# Tuning a minibinder against an Rrf2 family regulator

The target was a group III Rrf2 family transcriptional regulator from Oxalobacteraceae, possibly a single domain of the full protein.

Target sequence: MKSSRFAVAAHILVSVEYATRGGEVFLPSTAIATSVNTNPVFVRELLRKLSKAKLVLTKEGKGGGVQLARPASDINLAEIYQAVEEGPVLKHNTRSKDLCCPVSCGMDMVLDPVVSEVEGALLEILRERKLSELVNKIADKTEA

The starting design was a helical minibinder of 79 residues: SEREENETQLALFILMIHLSPEFRAIYGREERRRIRDEVRRAFVDYQRDPNSPEGREGLRIFRERRAEFLRRLEEYRRQ

Predicted complex (target, then binder):
């Protein structure tokens, strides 16, 4: 099973919270890439998107790395999803721009409202969950 | 650089002692809390100024705790 961009981004943010709790240090990007065990280029892309969404702060140079831009209790999962995902889950088709089929165009018109409704419900569920909930659940398991 | 490598290893050790089932199996609850706090302090001191007395002490503490954990991990895995 391949990890989604959302899942990897959530892993990154949990790691950052654990390593930098209290805002005194920055988590080096090399540690992030090792922790999530994935392509460093991909991690850099996700960090760029998370920074653009104001979910992380980055510092270059000696002692640099990554911190959360806001408390984990102020970051909801929908913000993470929207920062890193490239579109609705149900809309993953790739169409050649050189092909235009009347049935294909009609199907898009009919399905778009349904896809939008599902995406909206997904975002509402994610909006009710905080990053701090993930961090706390992991902490509970490590203390048990 | 040496600083970057040490910071990376410190950060990874922090993540490991929070997420590793073996760490939880090897150390009791209070000792886990004390080690986690101690290593976090070491990371803060080292990243702030690796050449200060506090930074050098932090690196020493980290290395000592990592070495102890690895020894106990090896013993644990032999059972």
């Amino acid at each position: 099973m391949k990890s989604s961009r959302f899942a990897v981004a959530a892993h990154i943010l949990v790691s950052v919270e654990y390593a930098t709790r209290g805002g005194e240090v920055f988590l080096p990007s090399t540690a992030i890439a090792t922790s999530v065990n994935t392509n460093p280029v991909f991690v850099r892309e996700l960090l760029r998107k998370l920074s653009k969404a104001k979910l992380v702060l980055t510092k270059e140079g000696k002692g640099g790395g990554v911190q959360l831009a806001r408390p984990a209790s102020d970051i909801n999962l929908a913000e993470i999803y929207q920062a890193v995902e490239e579109g609705p889950v149900l809309k993953h088709n790739t169409r050649s721009k050189d092909l235009c089929c009347p049935v294909s165009c009609g199907m898009d018109m009919v399905l778009d409202p349904v896809v939008s409704e599902v995406e909206g419900a997904l975002l509402e569920i994610l909006r009710e969950r905080k990053l701090s909930e993930l961090v706390n659940k992991i902490a509970d398991k490590t203390e048990a | 650089s040496e600083r970057e490598e040490n910071e990376t290893q410190l950060a990874l050790f922090i993540l490991m002692i929070h997420l590793s089932p073996e760490f939880r199996a090897i150390y009791g609850r209070e000792e886990r809390r004390r080690i986690r706090d101690e290593v976090r302090r070491a990371f803060v001191d080292y990243q702030r100024d690796p050449n200060s007395p506090e930074g050098r002490e932090g690196l020493r503490i980290f290395r000592e705790r990592r070495a102890e954990f690895l020894r106990r991990l090896e013993e644990y895995r032999r059972q």

The site drew on several parts of the target: a helix carrying S15, Y18 and A19, a loop around V25 and F26, a helical stretch from T30 to S35, a loop around K62 and G63, and the C-terminal residues K141 to A144. The binder met it mainly with its first and third helices and the segment between them.

All structures and changes in binding described here were computed, not measured. Each variant added a mutation to the parent, meaning the best design up to that point.

## 1. L19G

Binder L19, in the loop after the first helix, rested against target Y18. Replacing it with glycine gave a better predicted binder, which became the parent.

G19 only grazed target T142, and binder V44 lost touch with target E24. These contacts did not explain the gain. Glycine may have relieved crowding, or allowed a loop shape that is difficult for larger residues.

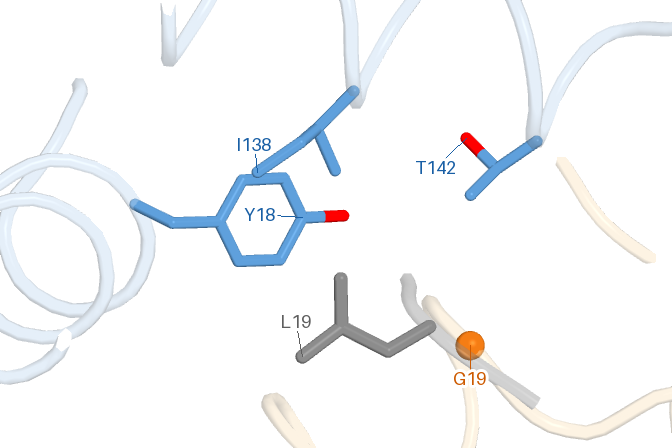
L19G, with the old side chain in gray, the new residue in orange, and target Y18, I138 and T142 in blue. In every panel, a dashed line is a polar contact in that particular model; the text goes by what most predictions agree on, which may be fewer bonds.

## 2. R24H

In the parent, R24 on the binder's second helix brushed target T142. With histidine there, the design was about as likely to bind, by the model, and the parent was kept.

H24 lay against target A144 and hydrogen-bonded to its backbone. Chain ends are often mobile, so a bond to this last residue may have been worth little.

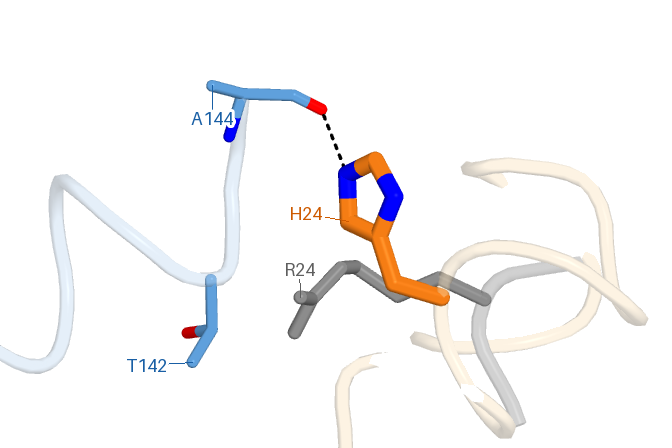
R24H beside target T142 and A144.

## 3. Q9E

Binder Q9 sat on the first helix without any lasting contact with the target. The mutation to glutamate was computed to be neutral and was not retained.

E9 did not engage the target either, so the added negative charge probably had nothing across the interface to act on.

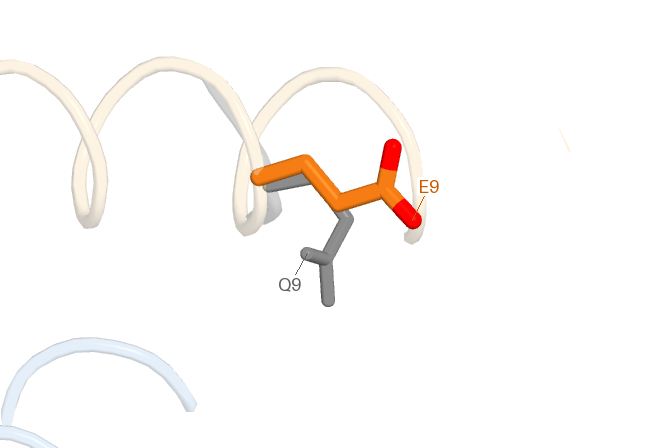
Q9E, with no target residue near enough to be shown.

## 4. Q47R

On the binder's third helix, Q47 touched target V25 and G63 and hydrogen-bonded to the backbone of F26. The arginine variant was a far poorer predicted binder and was dropped.

R47 bonded to the backbones of target F26 and G64 and lay against P28 and G63, but left V25. Binder F43 also gained contact with target P28, and binder R24 with target T142. Despite these additions, a long, charged side chain may have fitted between the target's loops less comfortably than a neutral amide.

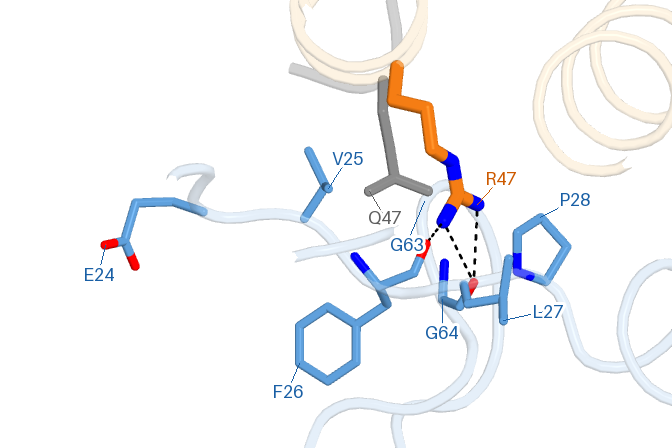
Q47R among target V25, F26, P28, G63 and G64.

## 5. A67R

A67, on the binder's fourth helix, had no consistent partner on the target. Arginine made the design neither a better nor a poorer predicted binder, so the parent stood.

R67 also stayed off the interface. Elsewhere, binder R40 picked up contact with target R21 and a hydrogen bond to its backbone, to no evident benefit.

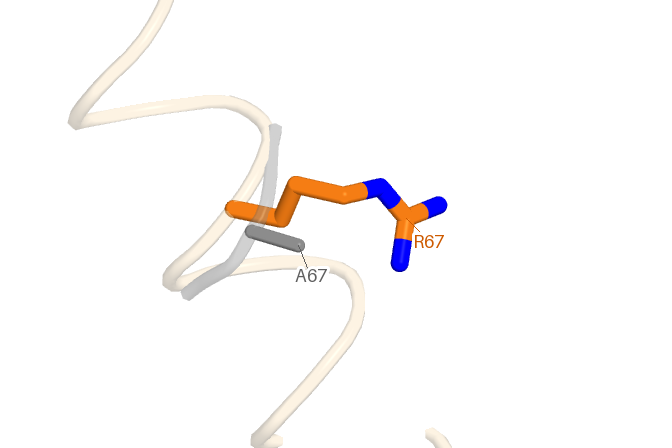
A67R, with no target residue close enough to draw.

## 6. L15E

Binder L15, on the first helix, nestled against target S15 and A19. Glutamate in its place was computed to be strongly unfavorable, and leucine stayed.

E15 exchanged those contacts for a hydrogen bond to target S35, while binder R48 formed a salt bridge with target E24. The likely cost was putting a charge where a nonpolar side chain had fitted. Stripping water from a carboxylate is expensive, and a hydrogen bond seldom repays it.

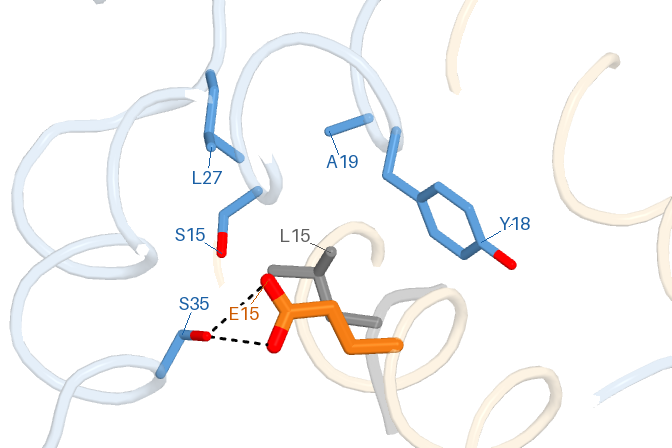
L15E with target S15, Y18, A19, L27 and S35.

## 7. R29F

R29, on the binder's third helix, hydrogen-bonded to the backbone of target E143. Changing it to phenylalanine left predicted binding essentially level, and the mutation was set aside.

F29 made no persistent contact with the target. That the bond could go unmissed suggested it had contributed little.

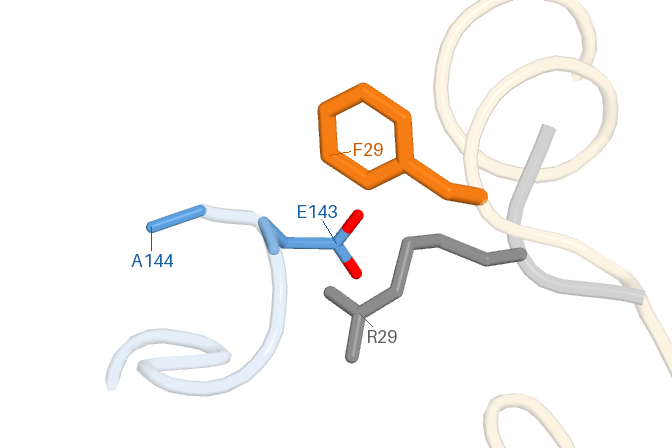
R29F near target E143 and A144.

## 8. F43Y

Binder F43 leaned on target V25 from the third helix. Tyrosine made the design less likely to bind, by the model, and was not adopted.

Y43 kept the contact with V25 and added a hydrogen bond to the backbone of target F26. Partly burying its hydroxyl may have cost more than the bond returned, or disturbed binder Q47, which bonded to the same target residue.

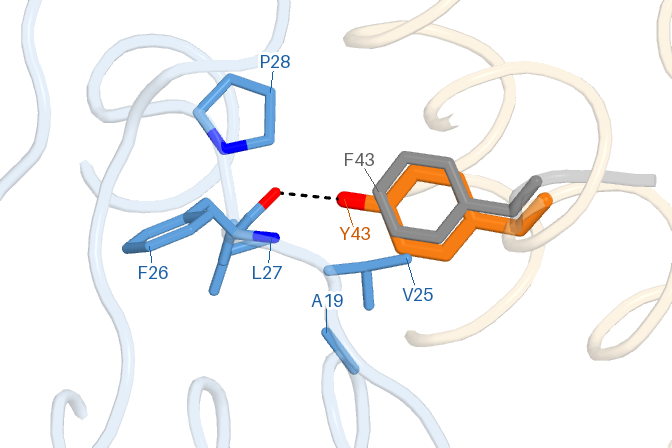
F43Y with target A19, V25, F26, L27 and P28.

## 9. L15A

This variant shortened binder L15, the first-helix residue lying against target S15 and A19, to alanine. The result was a much poorer predicted binder, and the parent remained.

The model could not place this variant on the target with any certainty, so its contacts could not be interpreted. Taken with L15E, the outcome suggested that the position needed bulk as well as nonpolar character.

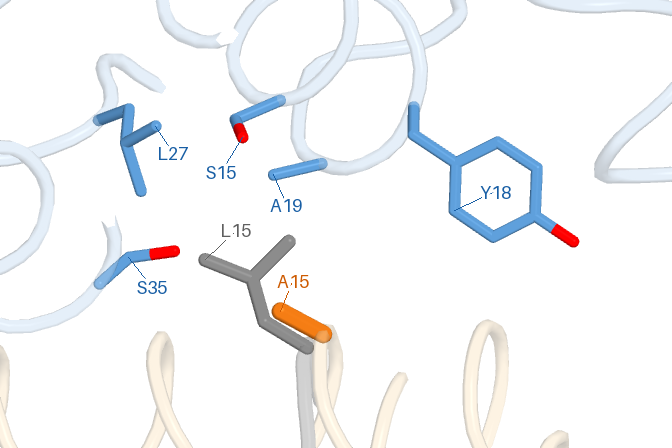
L15A with target S15, Y18, A19, L27 and S35.

## 10. H18F

Binder H18, in the loop after the first helix, hydrogen-bonded to target Y18 and touched both that tyrosine and T142. Phenylalanine here was computed to be highly favorable, and H18F joined L19G in the parent.

F18 reached target V14, Y18, I138 and A139, and its backbone hydrogen-bonded to T142. Binder R32 and R40 gained bonds to the backbones of target A144 and R21, respectively, and binder R36 settled against target E143. A nonpolar ring probably suited this largely hydrophobic patch better than the polar imidazole had.

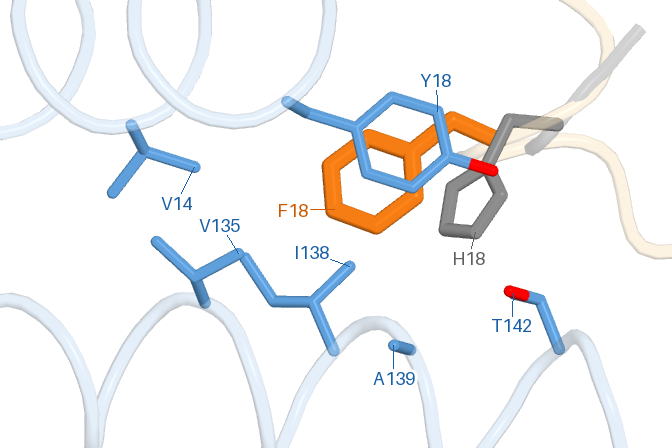
H18F among target V14, Y18, V135, I138, A139 and T142.

## 11. M16E

M16, on the binder's first helix, had no regular contact with the target. Mutating it to glutamate produced a better predicted binder, which took over as the parent.

E16 only skimmed target T34 and S35. Binder I14 gained contact with target A19, binder L15 reached target S35, and binder R24 bonded to the backbone of target T142. Meanwhile, binder T8 fitted less closely against target T30, and binder F18 lost target V14 and I138. Glutamate may have suited this polar edge better than methionine, but the mixed changes left the cause unclear.

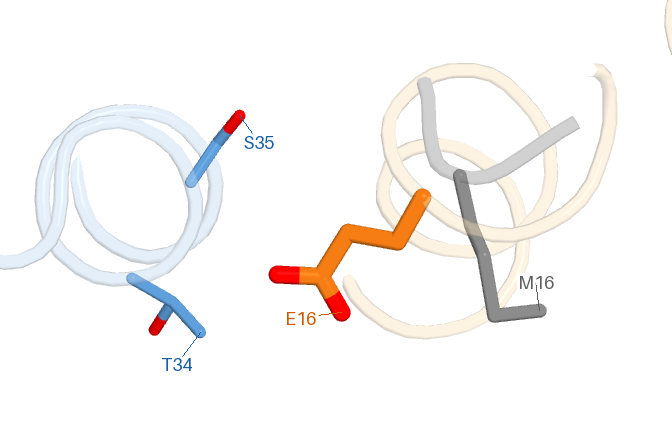
M16E next to target T34 and S35.

## 12. F18H

In the new parent, binder F18 lay against target Y18. With histidine restored, the design was far less likely to bind, by the model, so phenylalanine was kept.

H18 still touched Y18, but binder I14 lost target Y18 and A19, and binder L15 also lost A19. Phenylalanine thus mattered even without its earlier reach to V14 and I138, perhaps because it helped seat the neighboring hydrophobic residues.

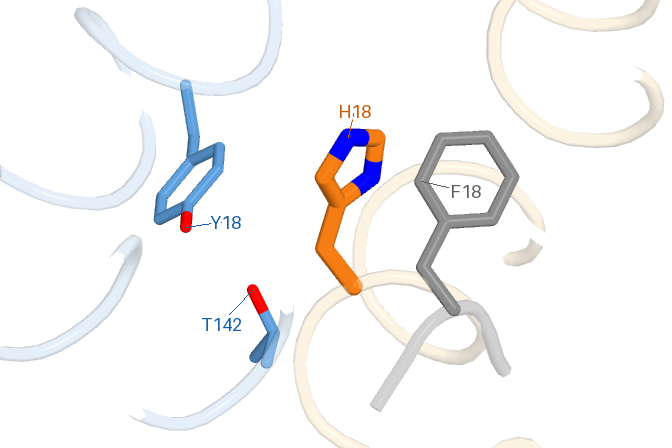
F18H beside target Y18 and T142.

## 13. Q47R

Binder Q47 now touched target V25, F26 and G63, still with its hydrogen bond to the F26 backbone. In this parent, arginine was computed to be very unfavorable, as before, and was discarded.

R47 contacted target V25, P28 and G63 and bonded to the backbones of F26, G63 and G64. Binder R24 lost its bond to target T142, and binder R40 came close to the like charge of target R21. Since the V25 contact survived this time, its loss could not account for both outcomes. A mismatch in size or charge was the more plausible common cause.

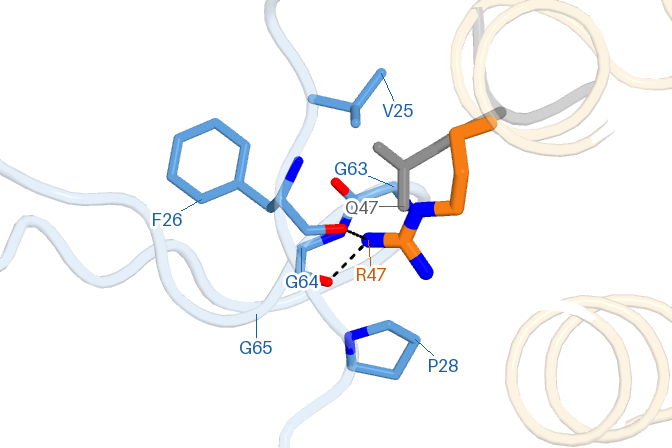
Q47R with target V25, F26, P28 and G63 to G65.

## 14. G19I

G19, in the binder's loop, made only glancing contact with target T142. Isoleucine turned the design into a far poorer predicted binder, and glycine stayed.

I19 lightly touched target I138 and T142. Binder F18 regained target V14 and I138, but binder L15 lost target S35, binder V44 lost target G23, and binder R40 lost its salt bridge to target E143. With both leucine and isoleucine trailing glycine, the loop appeared to need a small or flexible residue here.

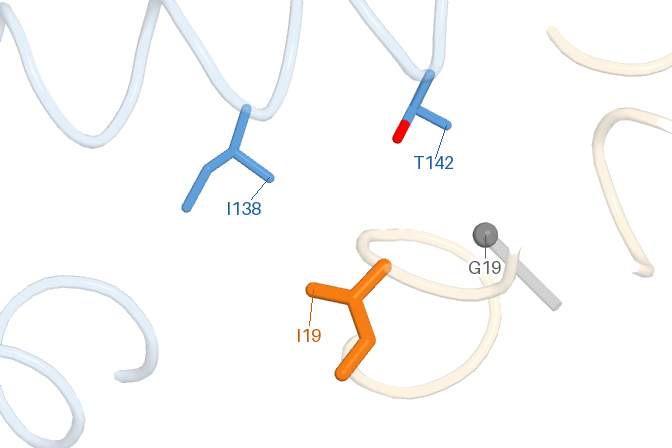
G19I near target I138 and T142.

## 15. R36Y

From the third helix, binder R36 lay against target E143 and formed a salt bridge with it. By the model, the tyrosine variant was less likely to bind, and it was not carried forward.

Y36 had only marginal contact with target Y18 and R21. The salt bridge from binder R40 to E143 also disappeared, as did the contacts of binder L15 with target S35 and binder F18 with target Y18. Losing charge pairing with the target's acidic end was a likely contributor.

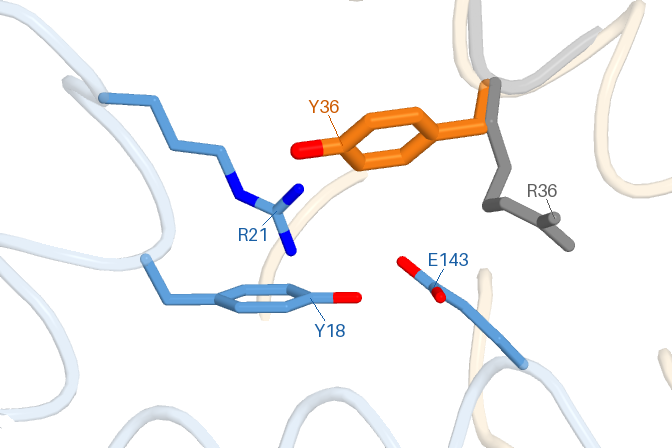
R36Y with target Y18, R21 and E143.

## 16. E7S

Binder E7, on the first helix, just reached target P28 and G63. Serine was computed to make no appreciable difference, and the parent was unchanged.

S7 still brushed P28. Among the shifts elsewhere, binder R40 gained a hydrogen bond to target Y18, while binder Q47 lost contact with target G63. Position 7 was probably too peripheral for this exchange to matter.

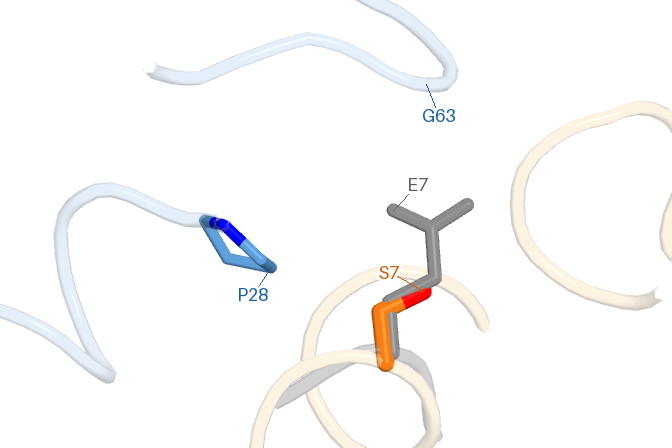
E7S near target P28 and G63.

## The final design

The best design overall was M16E/H18F/L19G. It was a far better predicted binder than the starting design, and its interface was modelled with confidence.

Final sequence: SEREENETQLALFILEIFGSPEFRAIYGREERRRIRDEVRRAFVDYQRDPNSPEGREGLRIFRERRAEFLRRLEEYRRQ

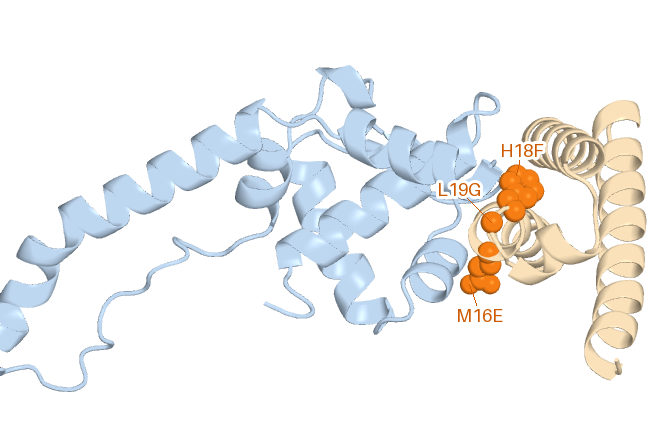
The final complex, with the target in pale blue, the binder in pale orange, and the side chains that differ from the start as orange spheres.

## What this target wants from a binder

The predictions favored a hydrophobic center against the target helix bearing S15, Y18 and A19. Binder position 15 called for a sizeable nonpolar side chain, leucine, and position 18 for the nonpolar ring of phenylalanine, with I14 alongside. Glycine was preferred at position 19 and glutamate at 16, although neither made much direct contact.

At the target's V25 and F26 loop, the model preferred phenylalanine at binder position 43 and the neutral amide of glutamine at 47. It also favored arginine at 36, which paired with target E143, as did the untested binder R40. The mutations tried at binder positions 7, 9, 24, 29 and 67 made little difference.

The predictions argued against a small or acidic residue at binder position 15, histidine at 18, bulky aliphatic side chains at 19, tyrosine at 36 or 43, and arginine at 47. Extra hydrogen bonds were a poor guide on their own: F43Y and Q47R both added bonds to the target's backbone, and both gave poorer predicted binders.